Designing an antibody Fv against USP19

The target is human ubiquitin carboxyl-terminal hydrolase 19 (USP19): LAFVKNDSYEKGPDSVVVHVYVKEICRDTSRVLFREQDFTLIFQTRDGNFLRLHPGCGPHTTFRWQVKLRNLIEPEQCTFCFTASRIDICLRKRQSQRWGGLE

The starting Fv, with heavy (HC) and light (LC) chains each numbered sequentially: VH: QVQLVQSGAEVKKPGSSVKVSCKASGYYFENYAISWVRQAPGQGLEWMGGIIPIFGTANYAQKFQGRVTITADKSTSTAYMELSSLRSEDTAVYYCARTYEWGDSEYYFDYWGQGTTVTVSS VL: QSVLTQPPSASGTPGQRVTISCSGSSSNIGSNYVNWYQQLPGTAPKLLIYDNNERPRGVPDRFSGSKSGTSASLAISGLQSEDEADYYCAAWDDSLSGYVFGGGIKLTVL

The two are predicted to dock like this:
């Protein structure tokens, strides 16, 4: 549903890091769900620039961003962190192989 | 490995309350909901409600609204279900289950606790 | 009275294909994904199929699910003695704002 600015890179043989550029994440209402070949970012934000891109939405709107991944991950070993300026998601690859892209 | 380990069996009198714990390990507790499902002897599965730990709010099946309280303690990765005003028909095995919950239609239990037997008798 | 309807029992012999049915309504199966759980005697249920037809890691491909309209089916091919269990369909119900299970079907392997 949501369009989010993002990038990703492979960190060593075992991980992919995803950066999601949304500020002012509401930590108490936001989370990331992992499955074997996708993740779903669920969030609320007060980021005015983000909200202006989504007419009719506000700080109480729950946004969803799901990514179907190029390869399999180990869901229970994936992590996420909310920072002041973005969301960092670290995907643990199931197999130590180069993906060449997130999706 | 994902594990959900529940507290031990309980024998209770009618009119009392029971509180069952569910300790999660092997994953980031806040990432997933925890649901409670019960099964009376010889009968099927019955969803009671669930909680998303990061939100701290629970939802309940209509049948149990007012008698059940579901909570989560993020610092100990433990969910709790308390059922009050117990009756003999509340005798059942109570399961906690990790819940994948998102979207309009996605709701399912991918890992289950071992179950806690609650017997209500006078 | 289960919201989702399943026959109370089914049987098959080793090697056969068995289909287990589940009937619901527009507020549950018609609008939402169907999931299936297997419960071996004396054990906790186990997720067998999610999102109509997806298998979790470790579930053999001889188990398959499908959905048509307000009905769902679980097929078990190459039936084995260890498949003797209770099988539950389940889905979110929009009108009840809750998760509903079928009554369960006892599969006997003869």

All structures and binding effects here are model predictions, and experiments might show otherwise.

1. Is the mutant with HC Y100W and W102F, both in CDR-H3, a downgrade from the starting baseline? Result: Yes, a predicted downgrade. Originally HC Y100 lies against target L33 and R35, and HC W102 against target T40, I42 and R64. The mutant cannot be placed reliably on the target, so contacts cannot show which swap is responsible. Neither is kept.

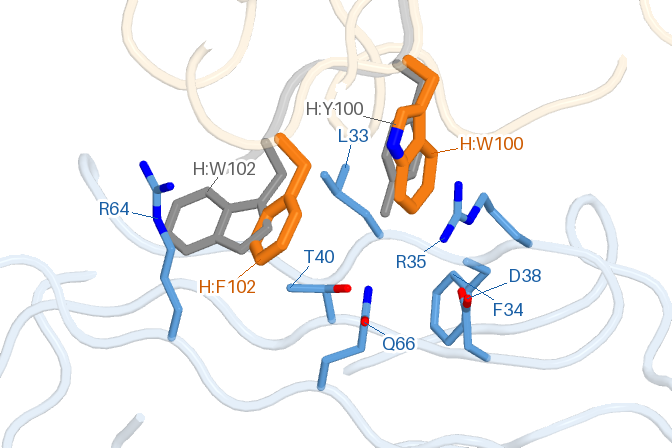
HC Y100W and W102F near target L33, R35, T40 and R64, with old side chains gray, new ones orange and target residues blue. Dashes in these pictures mark polar contacts in a single prediction; some don't hold up in repeat predictions, and the text doesn't count them.

2. What do HC E30S in CDR-H1 and W102Y and G103D in CDR-H3 do to binding? Result: They probably impair predicted binding. HC E30 only grazes target R31 and HC G103 has no steady partner, leaving HC W102 as the only firmly packed residue replaced. The mutant's placement is too uncertain to explain the outcome, and the baseline stands.

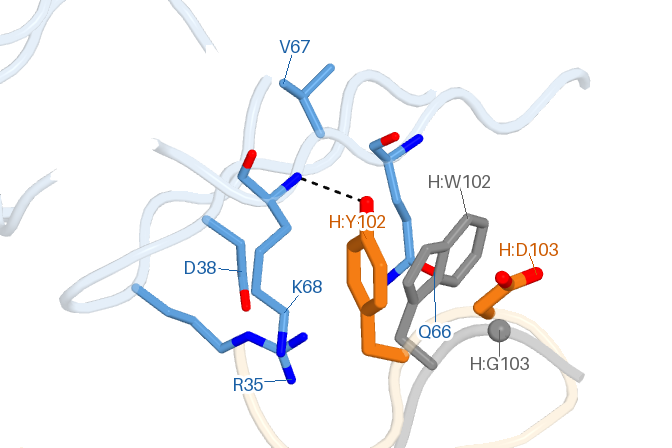
HC W102Y and G103D near target R35, D38 and Q66, with the old binder overlaid on the new pose.

3. Do HC N31Q in CDR-H1 and W102F make the binder stickier? Result: Yes, it is predicted to be stickier. Glutamine, one methylene longer than asparagine, keeps the backbone hydrogen bond to target R31, packs against that residue and also bonds to the target V32 backbone. HC F102 retains tryptophan's partners and adds target Q66. Both swaps enter the baseline, hinting that HC Y100W is the trouble in mutant 1.

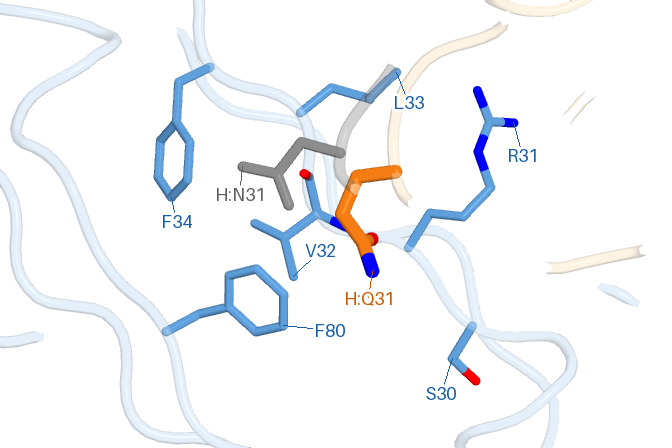
HC N31Q beside target R31, V32 and F80.

4. Is the mutant with HC Q31N alone at least as good as the baseline? Result: No, it is predicted to fall short. The bond to target V32 disappears, as do HC Y28's packing on target F80 and the contacts of HC I54 and E101 with target R31. This isolated swap shows that glutamine helps in this setting, perhaps because its reach steadies the neighboring contacts. HC Q31 stays.

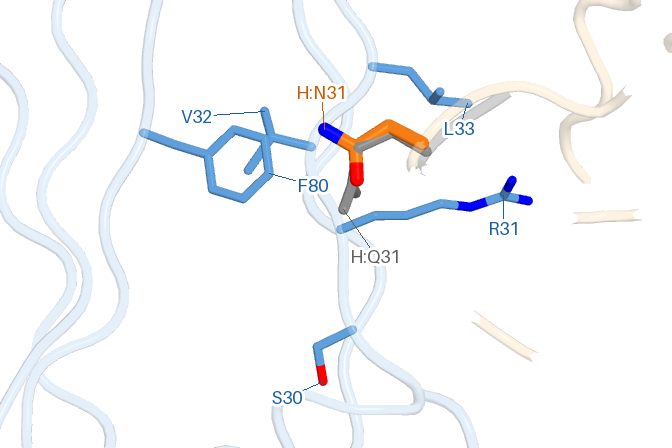
HC Q31N beside target R31, V32 and F80.

5. Should HC Q31N with F102Y and G103D count as a downgrade? Result: No, the prediction is essentially a lateral move. HC N31 only brushes the target. HC Y102 gives up target I42 and Q66 but forms a backbone hydrogen bond to target R64, which HC D103 hardly reaches. Comparison with mutant 4 suggests that the CDR-H3 pair offsets the loss of glutamine. The baseline is unchanged.

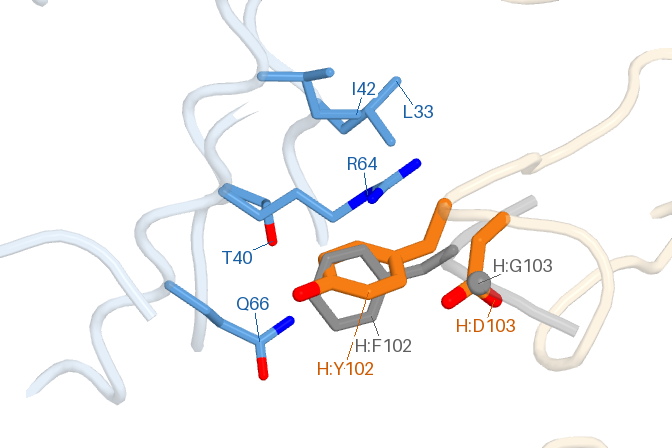
HC F102Y and G103D near target T40, I42, R64 and Q66.

6. How do HC Q31Y and, in CDR-H2, I54Y affect binding? Result: They leave predicted binding about the same. HC Y31 trades target R31 and V32 for packing on target F34 and T79 and a bond to the target F80 backbone. HC Y54 leaves target D28 and R31, bonding to the target S30 backbone and resting against target F80. Gains appear to balance losses, and neither swap is kept.

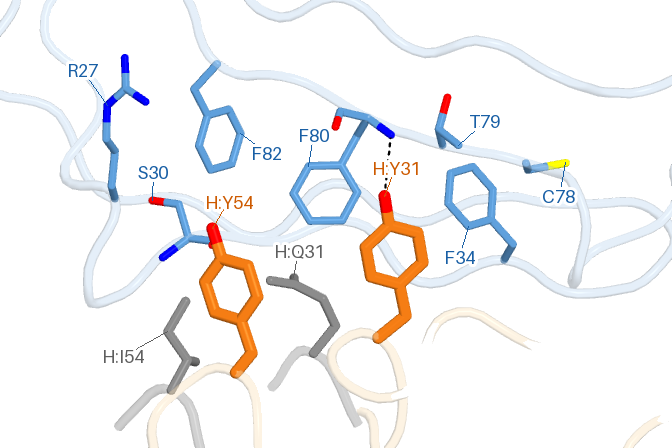
HC Q31Y and I54Y near target S30, F34, T79 and F80.

7. Is the binder stickier with HC F102Y, G103D and D104S, all in CDR-H3? Result: Yes, stickier as modelled. HC Y102 packs against target T40, R64 and Q66 and adds a backbone hydrogen bond to target R64, although HC E101 loses its salt bridge to target R31. HC D103 and S104 make little or no contact, so any contribution may come through loop shape or charge placement. All three join the baseline, with no swap singled out.

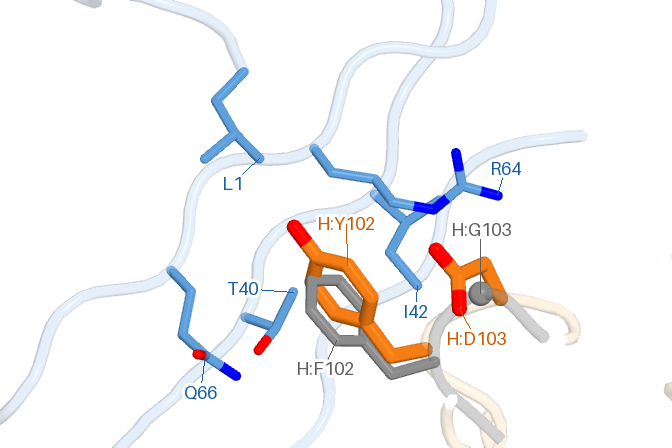
HC F102Y and G103D beside target T40, I42, R64 and Q66.

8. Does the mutant with HC Q31N, F55W in CDR-H2 and E101L in CDR-H3 at least match the baseline? Result: No, its predicted binding falls short. The larger HC W55 reaches target I42 and T62 and bonds to the target T29 backbone, while HC N31 and L101 preserve their predecessors' hydrogen bonds. However, HC I52 and I54 both lose target R31. That loss, or removing an acid near this arginine, may outweigh the gains. The swaps are dropped.

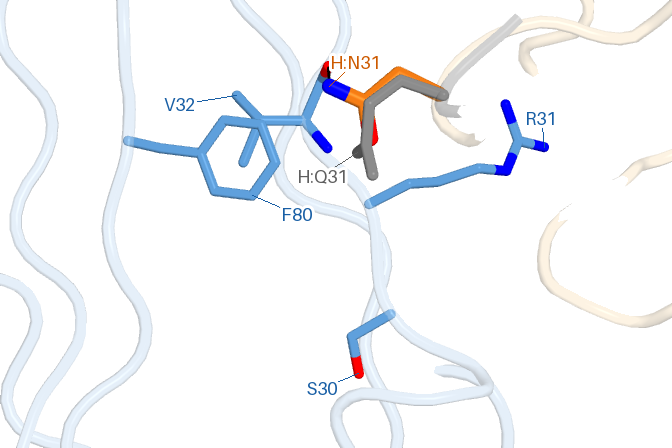
HC Q31N near target S30, R31, V32 and F80.

9. Is the combination of HC Q31N, I54R and S104D a step down? Result: No, it is computed to be roughly level. HC N31 lacks the bond to target V32, while the long, polar HC R54 exchanges isoleucine's packing for hydrogen bonds to the backbone of target R27 and S30. HC D104, like the serine, has no steady contact. The changes may cancel, and the baseline holds.

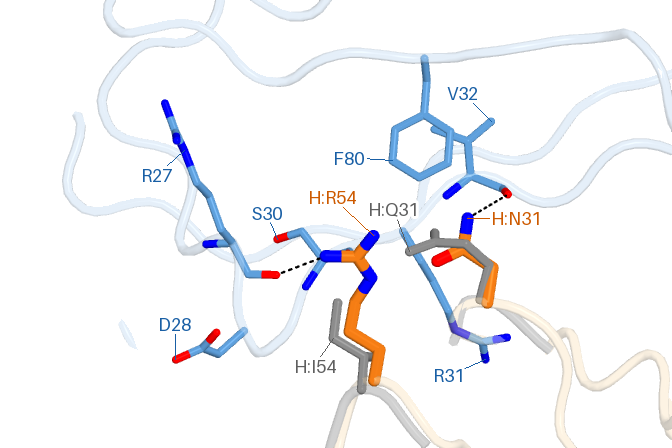
HC Q31N and I54R near target R27, S30, R31 and F80.

10. What happens to binding with HC Q31N plus the CDR-H2 swaps G50R, I54T, F55W and T57E? Result: Predicted binding is enhanced. Where HC F55 touches only target T29, tryptophan's broader ring spans target D28, T29 and I42, and the residue hydrogen-bonds to the target T29 backbone. HC N31 and T54 merely skim the surface, and HC R50 and E57 have no steady partners. Tryptophan is a tempting explanation, but mutant 8 has it too, so its surroundings seem to matter. All five swaps enter the baseline.

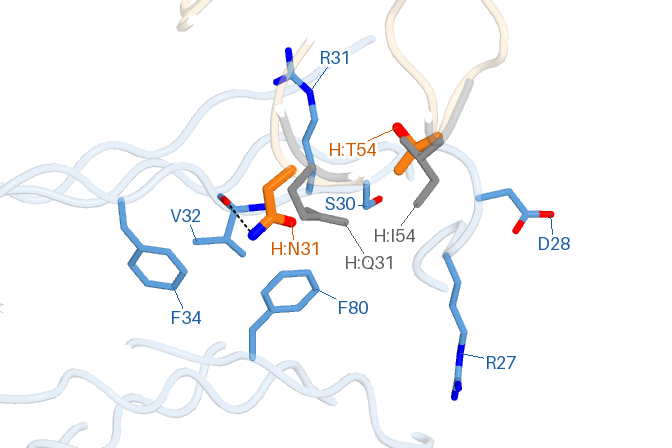
HC Q31N and I54T near target D28, S30, R31 and F80.

11. Do HC E30Y and E57T make the binder stickier? Result: No, it is expected to be about equally sticky. Tyrosine at HC 30 grazes target R31 just as glutamate does, and HC 57 still lacks a steady contact. HC W55 gains a backbone bond with target D28 while HC I52 loses target R31. Neither swapped position seems to carry much of the interface, and the baseline remains.

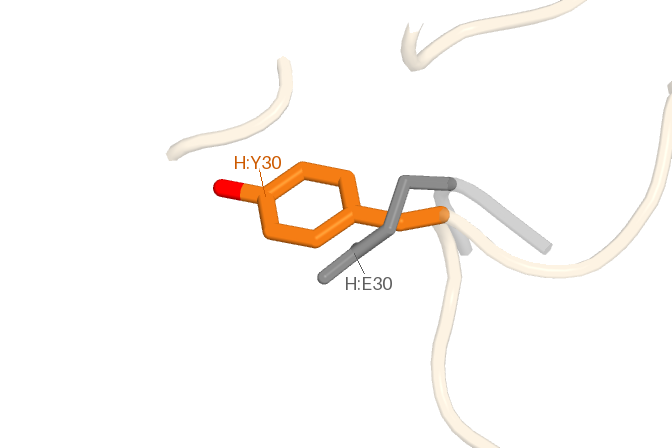
Close-up of HC E30Y.

12. Does the mutant with HC Y28K in CDR-H1 and E57T clear the bar set by the baseline? Result: Yes, it is predicted to roughly match it. HC Y28 rests against target C78 and T79, whereas lysine hydrogen-bonds to the target F80 backbone. A polar contact apparently can replace ring packing here. Neither swap is carried forward.

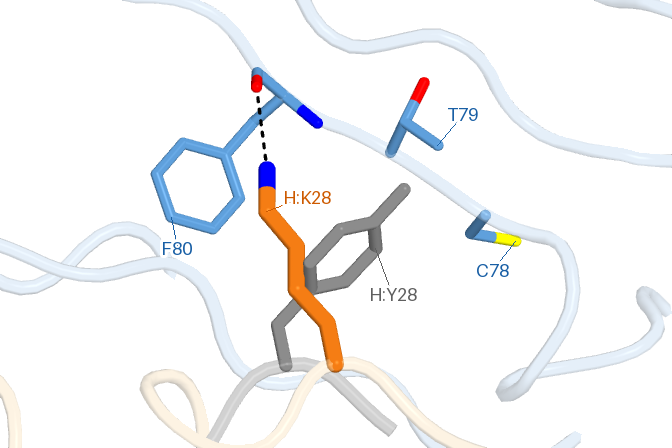
HC Y28K beside target C78, T79 and F80.

13. Are HC Y102Q and E106Q, both in CDR-H3, a downgrade? Result: Yes, a slight predicted downgrade. HC Q102 keeps target T40 and R64, including the backbone bond, but loses target Q66. Neutral HC Q106 cannot form glutamate's salt bridge with target R35, and HC W55 slips off target I42. New contacts from HC T54 and W55 to target D28 may soften the loss. Both swaps are discarded.

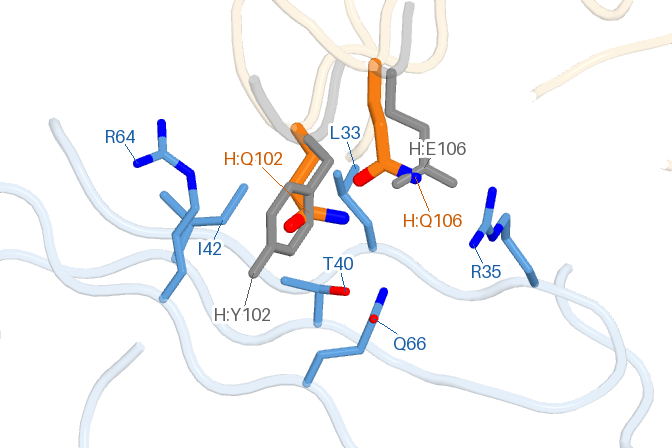
HC Y102Q and E106Q near target R35, T40, R64 and Q66.

14. What does HC I52E in CDR-H2 do to binding? Result: It greatly impairs predicted binding. HC I52 packs against target R31, so an acid might look like a natural partner, yet no dependable bound arrangement emerges. Arginine also offers a hydrocarbon stem, and this spot may need nonpolar packing and tolerate a buried charge poorly. Isoleucine stays.

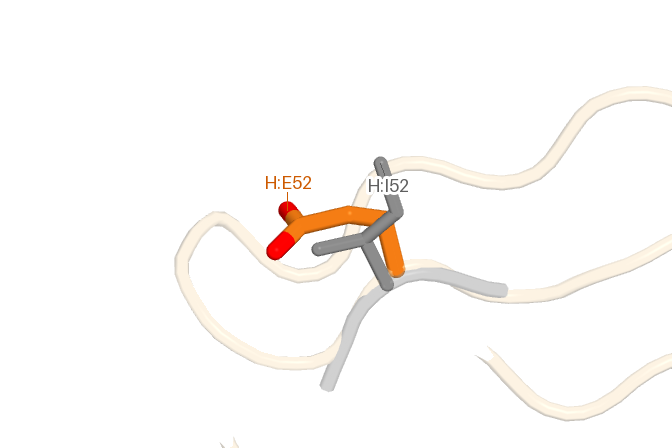
HC I52E, with the old binder overlaid on the new pose.

The best design overall is mutant 10, which differs from the start by HC G50R, I54T, F55W, T57E, W102Y, G103D and D104S. It is predicted to bind far better than the start, with moderate confidence in its modelled interface.

Its sequence is: VH: QVQLVQSGAEVKKPGSSVKVSCKASGYYFENYAISWVRQAPGQGLEWMGRIIPTWGEANYAQKFQGRVTITADKSTSTAYMELSSLRSEDTAVYYCARTYEYDSSEYYFDYWGQGTTVTVSS VL: QSVLTQPPSASGTPGQRVTISCSGSSSNIGSNYVNWYQQLPGTAPKLLIYDNNERPRGVPDRFSGSKSGTSASLAISGLQSEDEADYYCAAWDDSLSGYVFGGGIKLTVL

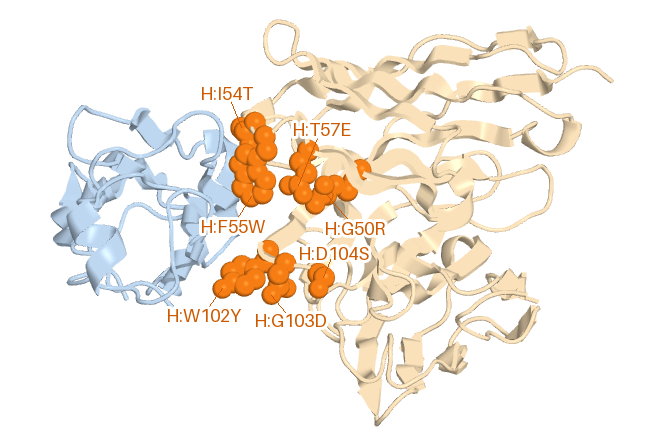
The final complex, with the target pale blue, the binder pale orange and side chains that differ from the start as orange spheres.

What does USP19 want from a binder? The predictions favor a large aromatic at HC 55 against target D28, T29 and I42, and tyrosine at HC 102 against target T40, R64 and Q66, though each helps only as part of a group of swaps. They favor nonpolar HC I52 against target R31 and, less certainly, HC Y100 against target L33 and R35.

The favored design also pairs opposite charges: HC E106 and LC D51 with target R35, HC R98 with target E76, and LC R57 with target E74. Of these, only HC E106 is varied. Glutamine at HC 31 helps in one setting but is dispensable in another, and HC 28, 30, 54 and 57 appear tolerant.

Above all, the predictions argue against glutamate at HC 52. On weaker evidence from combined swaps, they also discourage tryptophan at HC 100, leucine at HC 101, and removing the HC 102 ring together with the HC 106 charge.